# Mutating a minibinder against a VapC toxin

The target is a VapC family toxin from a type II toxin-antitoxin system of an unclassified Veillonella.

Target sequence: MNILLDTHILLWLLFDDSKLSNNCKNILSSQDTYIFFSVISLWEIEIKHNKYPDRFPYDAEIVYKLAKQSGLRLLSLSPENIFMIRTLTRTESAKAHHDPFDKIMISQAKAERMQFITHDELLLGYNEPCVSWV

Starting binder sequence: EFFFFRRSFSAAFRLIRAFLAEFRRFPRKLRENPGAATREELRRFLRDNSDELNFDERDIDRLIEAAYRSAKTDDDFDVFFDFRR

A model of the two together, with the target as the first chain:
């Protein structure tokens, strides 16, 4: 199974794994699981580091190196990943969602046939089986 | 925990986890004793791990800066708050 981490799961895995749920840890430790992080997460991290360097002290390059050394795989952004954005739907009762980073990463997971794992309940509003709350 | 050390995680992942566990103690050490001795302890620790982790001197400098920035705050790292907004 191929898993795409959202940005906060990536950062928790590297820097504060006590915040990962037991369910999340069980999924990530399975032998049949390959774990990816998106280039979009690196972009989000760099923005946060530049804006709030005391609260986000790690830049995207350090995160990239630590993630690669941990055996995580980088998912690059393709045009097909972007084209998939137009196919995303939300359930009729779902609250609005405006975060472009999460939307692009859900599109990547859909296009690449991965499971996108997140702790953000708002993302369950997408009518997409590839989004898993953990 | 037994699940984190399953065979699906490489020896490199176990090494990175051990490194990060020790590295995370340095922001507190810097808050408690911010002088040159603690900085040299941190630099030595990073250099001792640099070959196995493929860190160069620039990476070491950036990790030292990250530890100093982490030492400035009383709060745990909370990416969940900022990445929602």
């Amino acid at each position: 199974m191929n898993i795409l981490l959202d940005t906060h799961i990536l950062l928790w895995l590297l820097f504060d794994d006590s915040k990962l749920s037991n369910n999340c840890k069980n999924i990530l430790s399975s032998q049949d699981t390959y774990i990816f992080f998106s280039v979009i997460s690196l972009w989000e991290i760099e923005i946060k580091h530049n804006k709030y360097p005391d609260r986000f002290p790690y830049d995207a390059e350090i995160v990239y190196k630590l993630a690669k050394q941990s055996g995580l795989r980088l998912l690059s952004l393709s045009p097909e990943n972007i084209f998939m954005i137009r196919t995303l739907t939300r359930t009729e009762s779902a609250k609005a969602h405006h975060d472009p980073f999460d939307k692009i990463m859900i599109s990547q997971a859909k296009a690449e046939r991965m499971q996108f794992i997140t702790h953000d309940e708002l993302l369950l509003g997408y009518n997409e089986p590839c989004v898993s709350w953990v | 925990e037994f699940f984190f050390f399953r065979r699906s995680f490489s020896a490199a992942f176990r090494l990175i986890r051990a490194f990060l566990a020790e590295f995370r103690r340095f922001p507190r050490k810097l808050r408690e004793n911010p002088g040159a001795a603690t900085r040299e302890e941190l630099r030595r620790f990073l250099r001792d791990n640099s070959d196995e982790l493929n860190f160069d001197e620039r990476d070491i400098d950036r990790l030292i800066e990250a530890a100093y920035r982490s030492a400035k705050t009383d709060d745990d790292f909370d990416v969940f708050f900022d990445f929602r907004r």

Every structure and binding outcome here is a computer prediction, not a measurement.

## 1. F3L and D78N

Does mutating the starting binder with F3L and D78N favor binding or disfavor it?

Prediction: It disfavors binding, so the starting design remains the reference, the best design so far.

Both binder residues sit in loops. F3 has no consistent contact with the target, and D78 only grazes target K19 and F56, yet the mutant cannot be placed reliably. Losing a negative charge near K19 might matter, but such light contacts explain little.

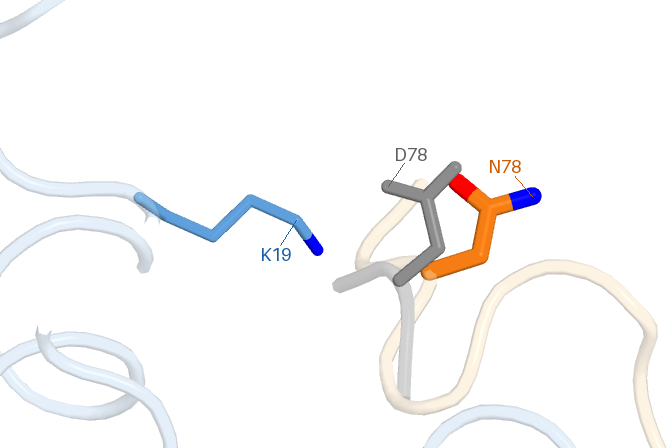
D78N near target K19, with the old side chain in gray, the new one in orange and the target in blue. Throughout, dashed lines are the polar contacts of just the one model drawn; the discussion ignores those that don't recur across predictions.

## 2. V79P

Does the V79P mutant bind the target more tightly than the reference?

Prediction: No, the computed binding is weaker.

Binder V79 lies in a loop and rests against target F56. With proline there, no convincing complex emerges. Proline restricts the backbone and removes its amide hydrogen, which may keep the loop from fitting the target.

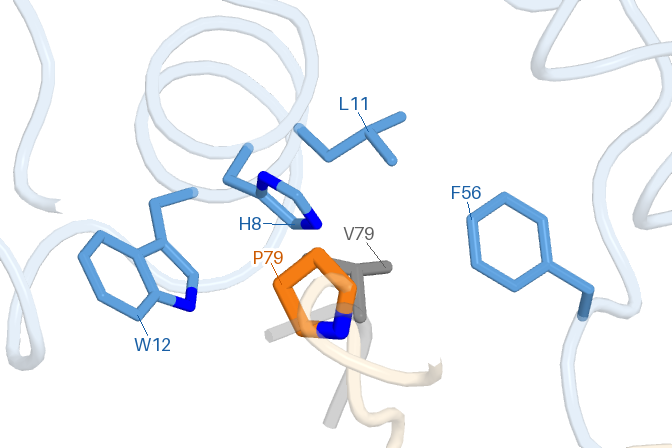
V79P with target H8, L11, W12 and F56.

## 3. L20M and R62E

If L20M and R62E were made, would binding suffer?

Prediction: Yes, it is expected to suffer badly.

In the binder's helix 1, L20 packs against target L14 and F15. In helix 3, R62 forms salt bridges with target D59 and E61. The mutant has no dependable bound position. Glutamate would face two acidic residues, making repulsion a likely cause, although the more flexible methionine could contribute.

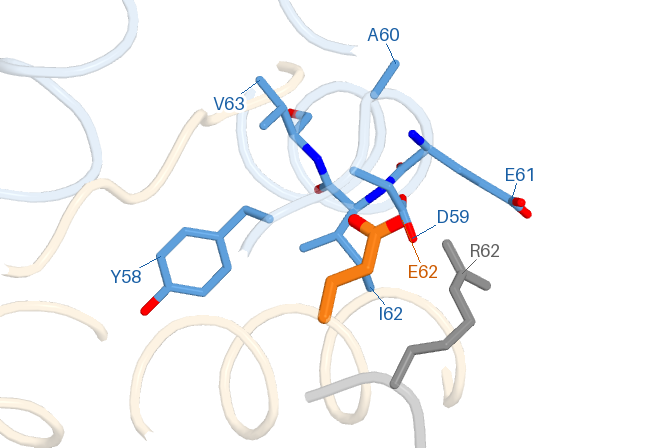
R62E, laid onto the reference pose, near target D59, E61 and I62.

## 4. A66G and D75I

How does a binder with A66G and D75I compare with the reference?

Prediction: It probably underperforms by a wide margin.

Binder A66, in helix 3, nestles against target P57 and Y58, while loop residue D75 just brushes target R55. How the mutant docks is uncertain. Glycine removes the contacting methyl group and tends to loosen helices, and isoleucine replaces a charge with a greasy branch. Either could be responsible.

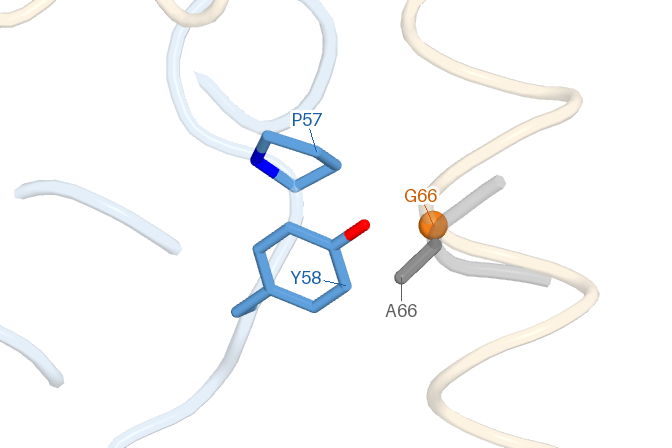
A66G beside target P57 and Y58.

## 5. D59S and D75S

After the binder mutations D59S and D75S, does binding go down?

Prediction: Yes, modelled binding drops steeply.

The binder's D59, in helix 3, makes a salt bridge with target K65, despite lying near the like-charged target E61. Serine cannot keep that charge pairing, and D75S removes another negative charge near target R55. Together these losses may explain why the mutant finds no clear placement.

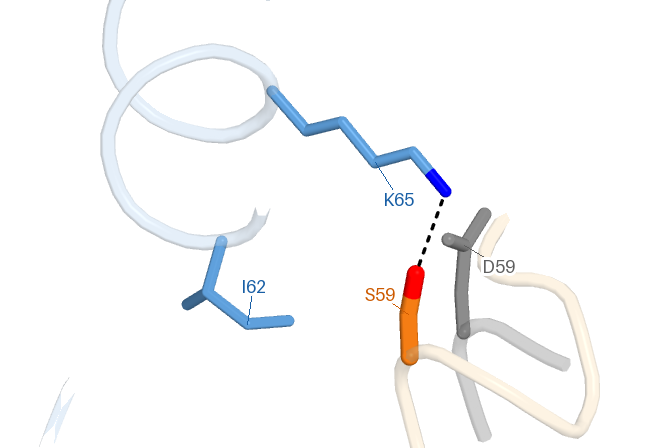
Binder D59S with target I62 and K65.

## 6. R7N and A66F

Do R7N and A66F favor binding or disfavor it?

Prediction: They strongly disfavor it.

Binder R7, in a loop, makes only glancing contact with target Q31, whereas A66 sits directly against target P57 and Y58. The mutant yields no trustworthy complex. A phenyl ring may be too big for the space a methyl group fills, though R7N cannot be ruled out.

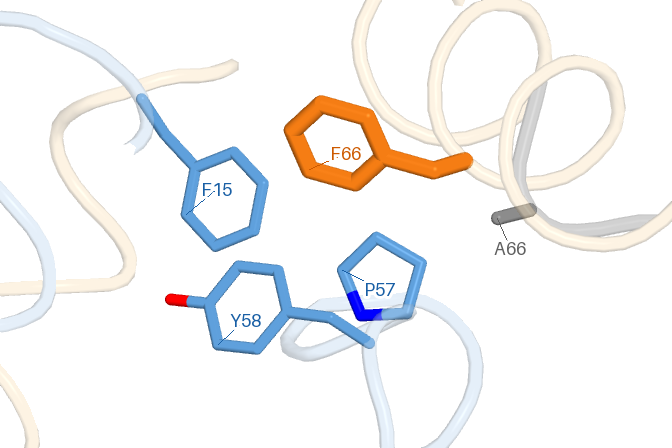
A66F with target F15, P57 and Y58.

## 7. I16V and F83W

Does the mutant carrying I16V and F83W bind more tightly than the reference?

Prediction: Yes, it is computed to bind more tightly, and it becomes the new reference.

In the binder's C-terminal loop, F83 touches target K48 and F56. W83 keeps K48, leaves F56 and reaches target T7, H8 and E44, with a hydrogen bond to H8. Tryptophan offers a broader ring and an NH donor, which plausibly suit this partly polar patch.

In helix 1, the smaller V16 keeps target Q69 and trades L66 for S70, while binder F19 picks up target L66. Since the mutations arrive together, neither can take sole credit.

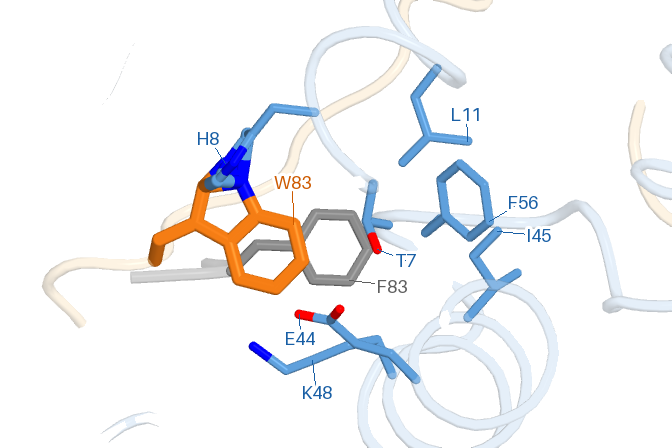
F83W among target T7, H8, E44, K48 and F56.

## 8. R17F and V79A

If R17F and V79A were added, would binding suffer?

Prediction: Yes, it is expected to suffer.

Binder R17, in helix 1, hydrogen-bonds to the backbone of target L14 and forms a salt bridge with target D17. Phenylalanine can do neither and simply leans on D17. In the loop, V79A gives up a faint contact with target R55. The lost polar interactions are a plausible cause, but the two mutations are not separated here.

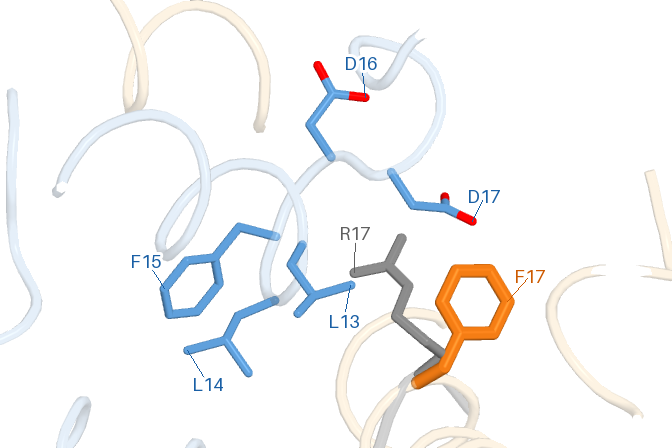
R17F near target L14 and D17.

## 9. R17Q

How does R17Q affect the binder compared with the reference?

Prediction: The mutant probably outperforms the reference, and R17Q is carried forward with I16V and F83W.

Glutamine loses the salt bridge to target D17 but keeps the hydrogen bond to the backbone of target L14. Elsewhere, binder F9 moves from target L28 to G71. Taken with the phenylalanine mutant, this suggests that donating a hydrogen bond matters more at binder position 17 than carrying a charge.

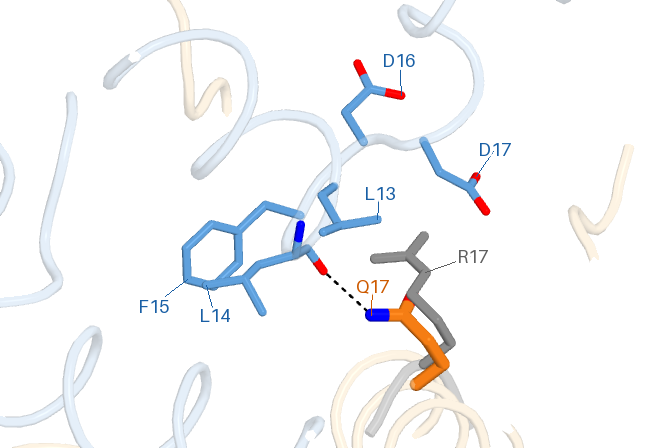
R17Q near target L14 and D17.

## 10. V79P on the updated reference

With V79P made in this background, does binding go down?

Prediction: Yes, computed binding falls sharply.

Binder V79 now lies against target L11, and proline again leaves the binder without a well-defined position. Valine has different partners in the two backgrounds, so the repeated loss hints at a problem with the loop's backbone shape.

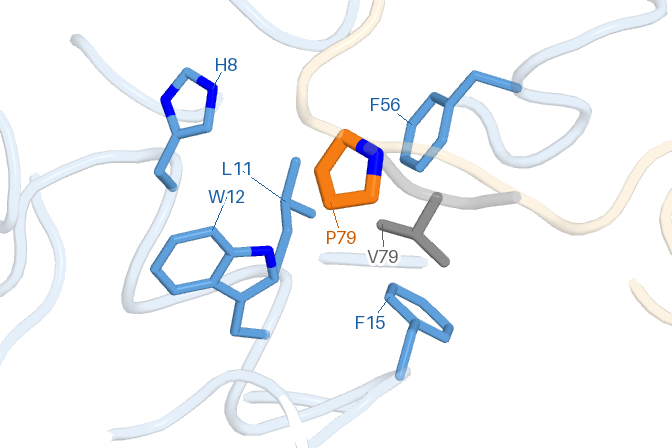
V79P, laid onto the reference pose, with target L11, W12, F15 and F56.

## 11. S70V

Does the binder mutation S70V favor binding or disfavor it?

Prediction: It disfavors binding heavily.

Binder S70, in helix 3, only skims target P57. Valine makes fuller contact there, but the binder shifts. Its K72 loses a salt bridge with target D54, its F77 leaves target F56 and its F9 leaves target G71. The branched side chain may push the helix out of place, gaining local packing at the expense of the wider interface.

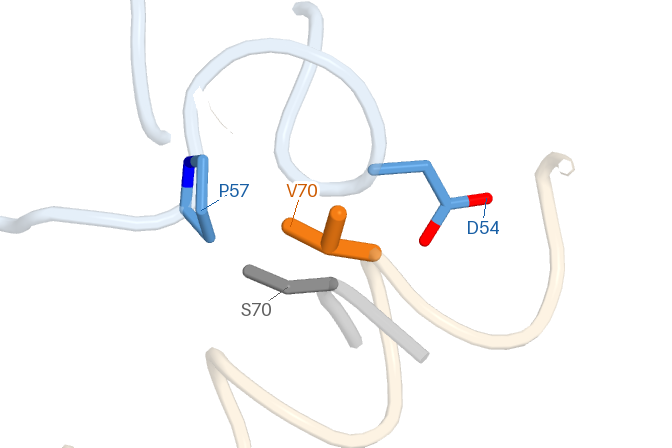
Binder S70V beside target D54 and P57.

## 12. D82V

Does the D82V mutant hold the target more tightly than the reference?

Prediction: No, modelled binding is far weaker.

Binder D82 is a loop residue with no lasting target contact, yet the mutant cannot be docked with confidence. The contacts do not explain this. Aspartate may help shape the loop that presents the neighboring W83.

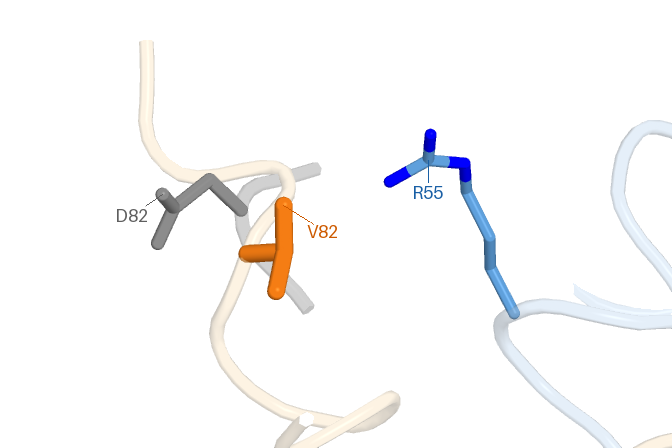
D82V near target R55.

## 13. E52A

If E52A were made, would binding suffer?

Prediction: No, it is expected to hold steady, and the reference stays as it is.

Binder E52, in helix 2, only grazes target Q69, and alanine does the same. The long, charged side chain seems to add little at this edge of the interface.

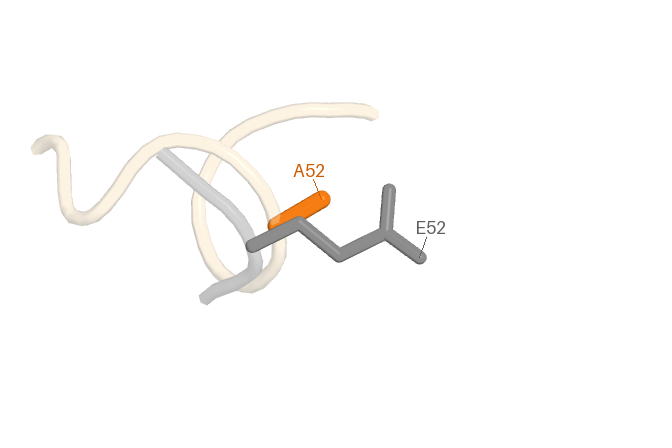
E52A, with no target residue close enough to draw.

## 14. F4Y

How does the F4Y mutant measure up to the reference?

Prediction: It probably matches the reference and is not kept.

Neither ring makes a persistent target contact from this binder loop, so the added hydroxyl has no obvious partner. Elsewhere, binder R62 gains packing against target D59 and binder F9 loses target G71, with no apparent net effect.

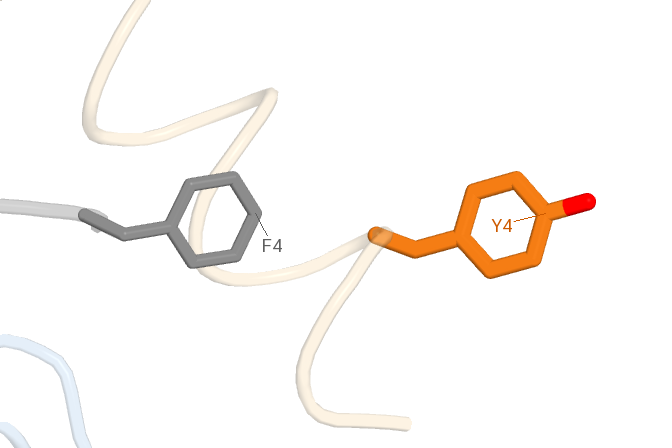
F4Y, with the old binder laid onto the new pose and no target residue close enough to draw.

## 15. A66S

After the A66S mutation, does binding go down?

Prediction: Yes, computed binding goes down.

Serine adds a hydrogen bond to the backbone of target P57 but loses alanine's contact with target Y58. The binder shifts, its helix 1 contacts rearrange, and its R69 loses a salt bridge with target D54. The new hydrogen bond apparently does not pay for disturbing a snug nonpolar fit.

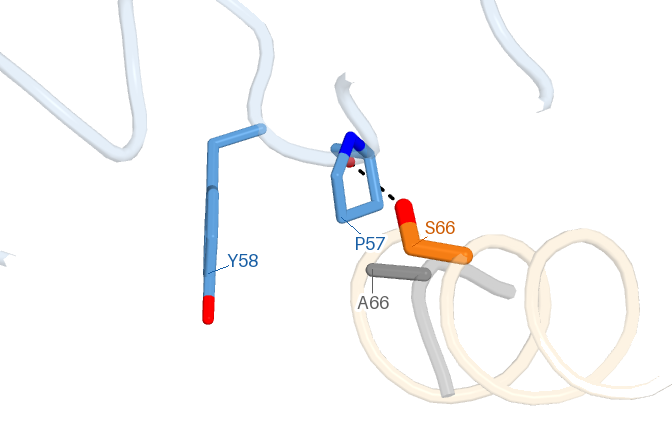
A66S beside target P57 and Y58.

## 16. D59Y

Does the binder mutation D59Y favor binding or disfavor it?

Prediction: It strongly disfavors it.

Tyrosine still touches target K65 but loses the salt bridge to it, along with the contact to target I62. Binder L63, R69 and F77 also lose packing against target Y58, P57 and F56, respectively. This single mutation agrees with the double mutant containing D59S, suggesting that the negative charge is useful even with target E61 nearby.

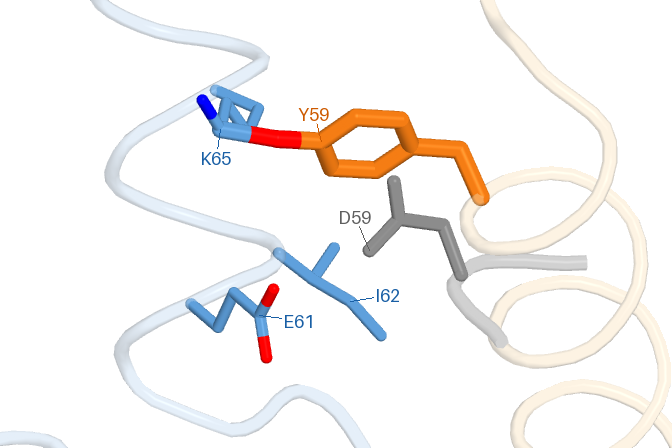
Binder D59Y with target E61, I62 and K65.

## 17. F5L and F80L

Does the mutant with F5L and F80L bind more tightly than the reference?

Prediction: No, modelled binding is essentially unchanged, and the reference stands.

Both are binder loop positions. Residue 5 has no stable target contact before or after. F80 rests on target W12, whereas L80 meets target Y52 and R55, so one set of contacts may compensate for the other.

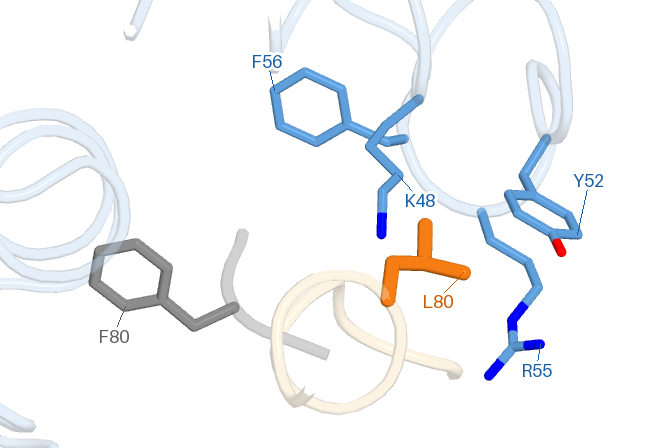
F80L, with the old binder laid onto the new pose, near target K48, Y52, R55 and F56.

## The final design

The best design carries I16V, R17Q and F83W. It is predicted to bind far better than the starting binder, with a confidently modelled interface.

Final binder sequence: EFFFFRRSFSAAFRLVQAFLAEFRRFPRKLRENPGAATREELRRFLRDNSDELNFDERDIDRLIEAAYRSAKTDDDFDVFFDWRR

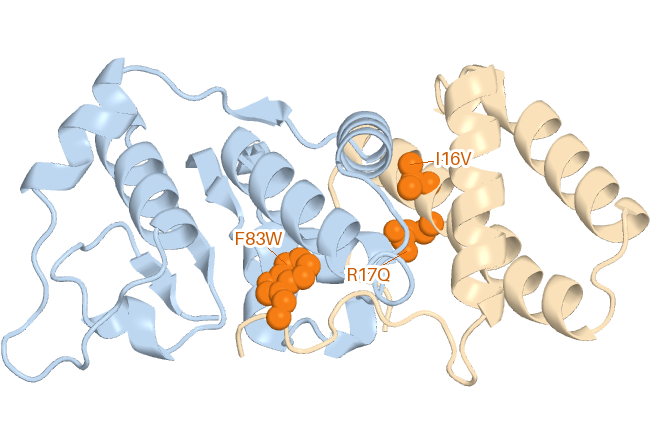
The whole final complex, with the target in pale blue, the binder in pale orange and the side chains that differ from the start as orange spheres.

## What this target wants from a binder

The predictions favor nonpolar packing bordered by matched charges. On binder helix 1, F9, F13, V16, F19, L20 and F23 cover a target surface that includes L13, F15, I35, Y58 and L66. Position 17 does best with glutamine, a neutral hydrogen-bond donor to the target backbone.

On helix 3, the predictions favor an acid at binder position 59 facing target K65, and probably a base at 62 facing target D59 and E61. Binder R69 and K72 pair with target D54. Beside target P57, binder A66 and S70 appear best left alone: every mutant with glycine, serine or phenylalanine at 66, or valine at 70, fares worse.

In the binder's C-terminal loop, the aromatic F77 contacts target F15 and F56 through Y58. The favored tryptophan at 83, tested only together with I16V, lies against target T7, H8, L11 and K48. The predictions argue against proline at binder position 79 and valine at 82, while the changes tried at 4, 5, 52 and 80 are tolerated. They also warn against gaining a local contact at the cost of shifting the whole binder.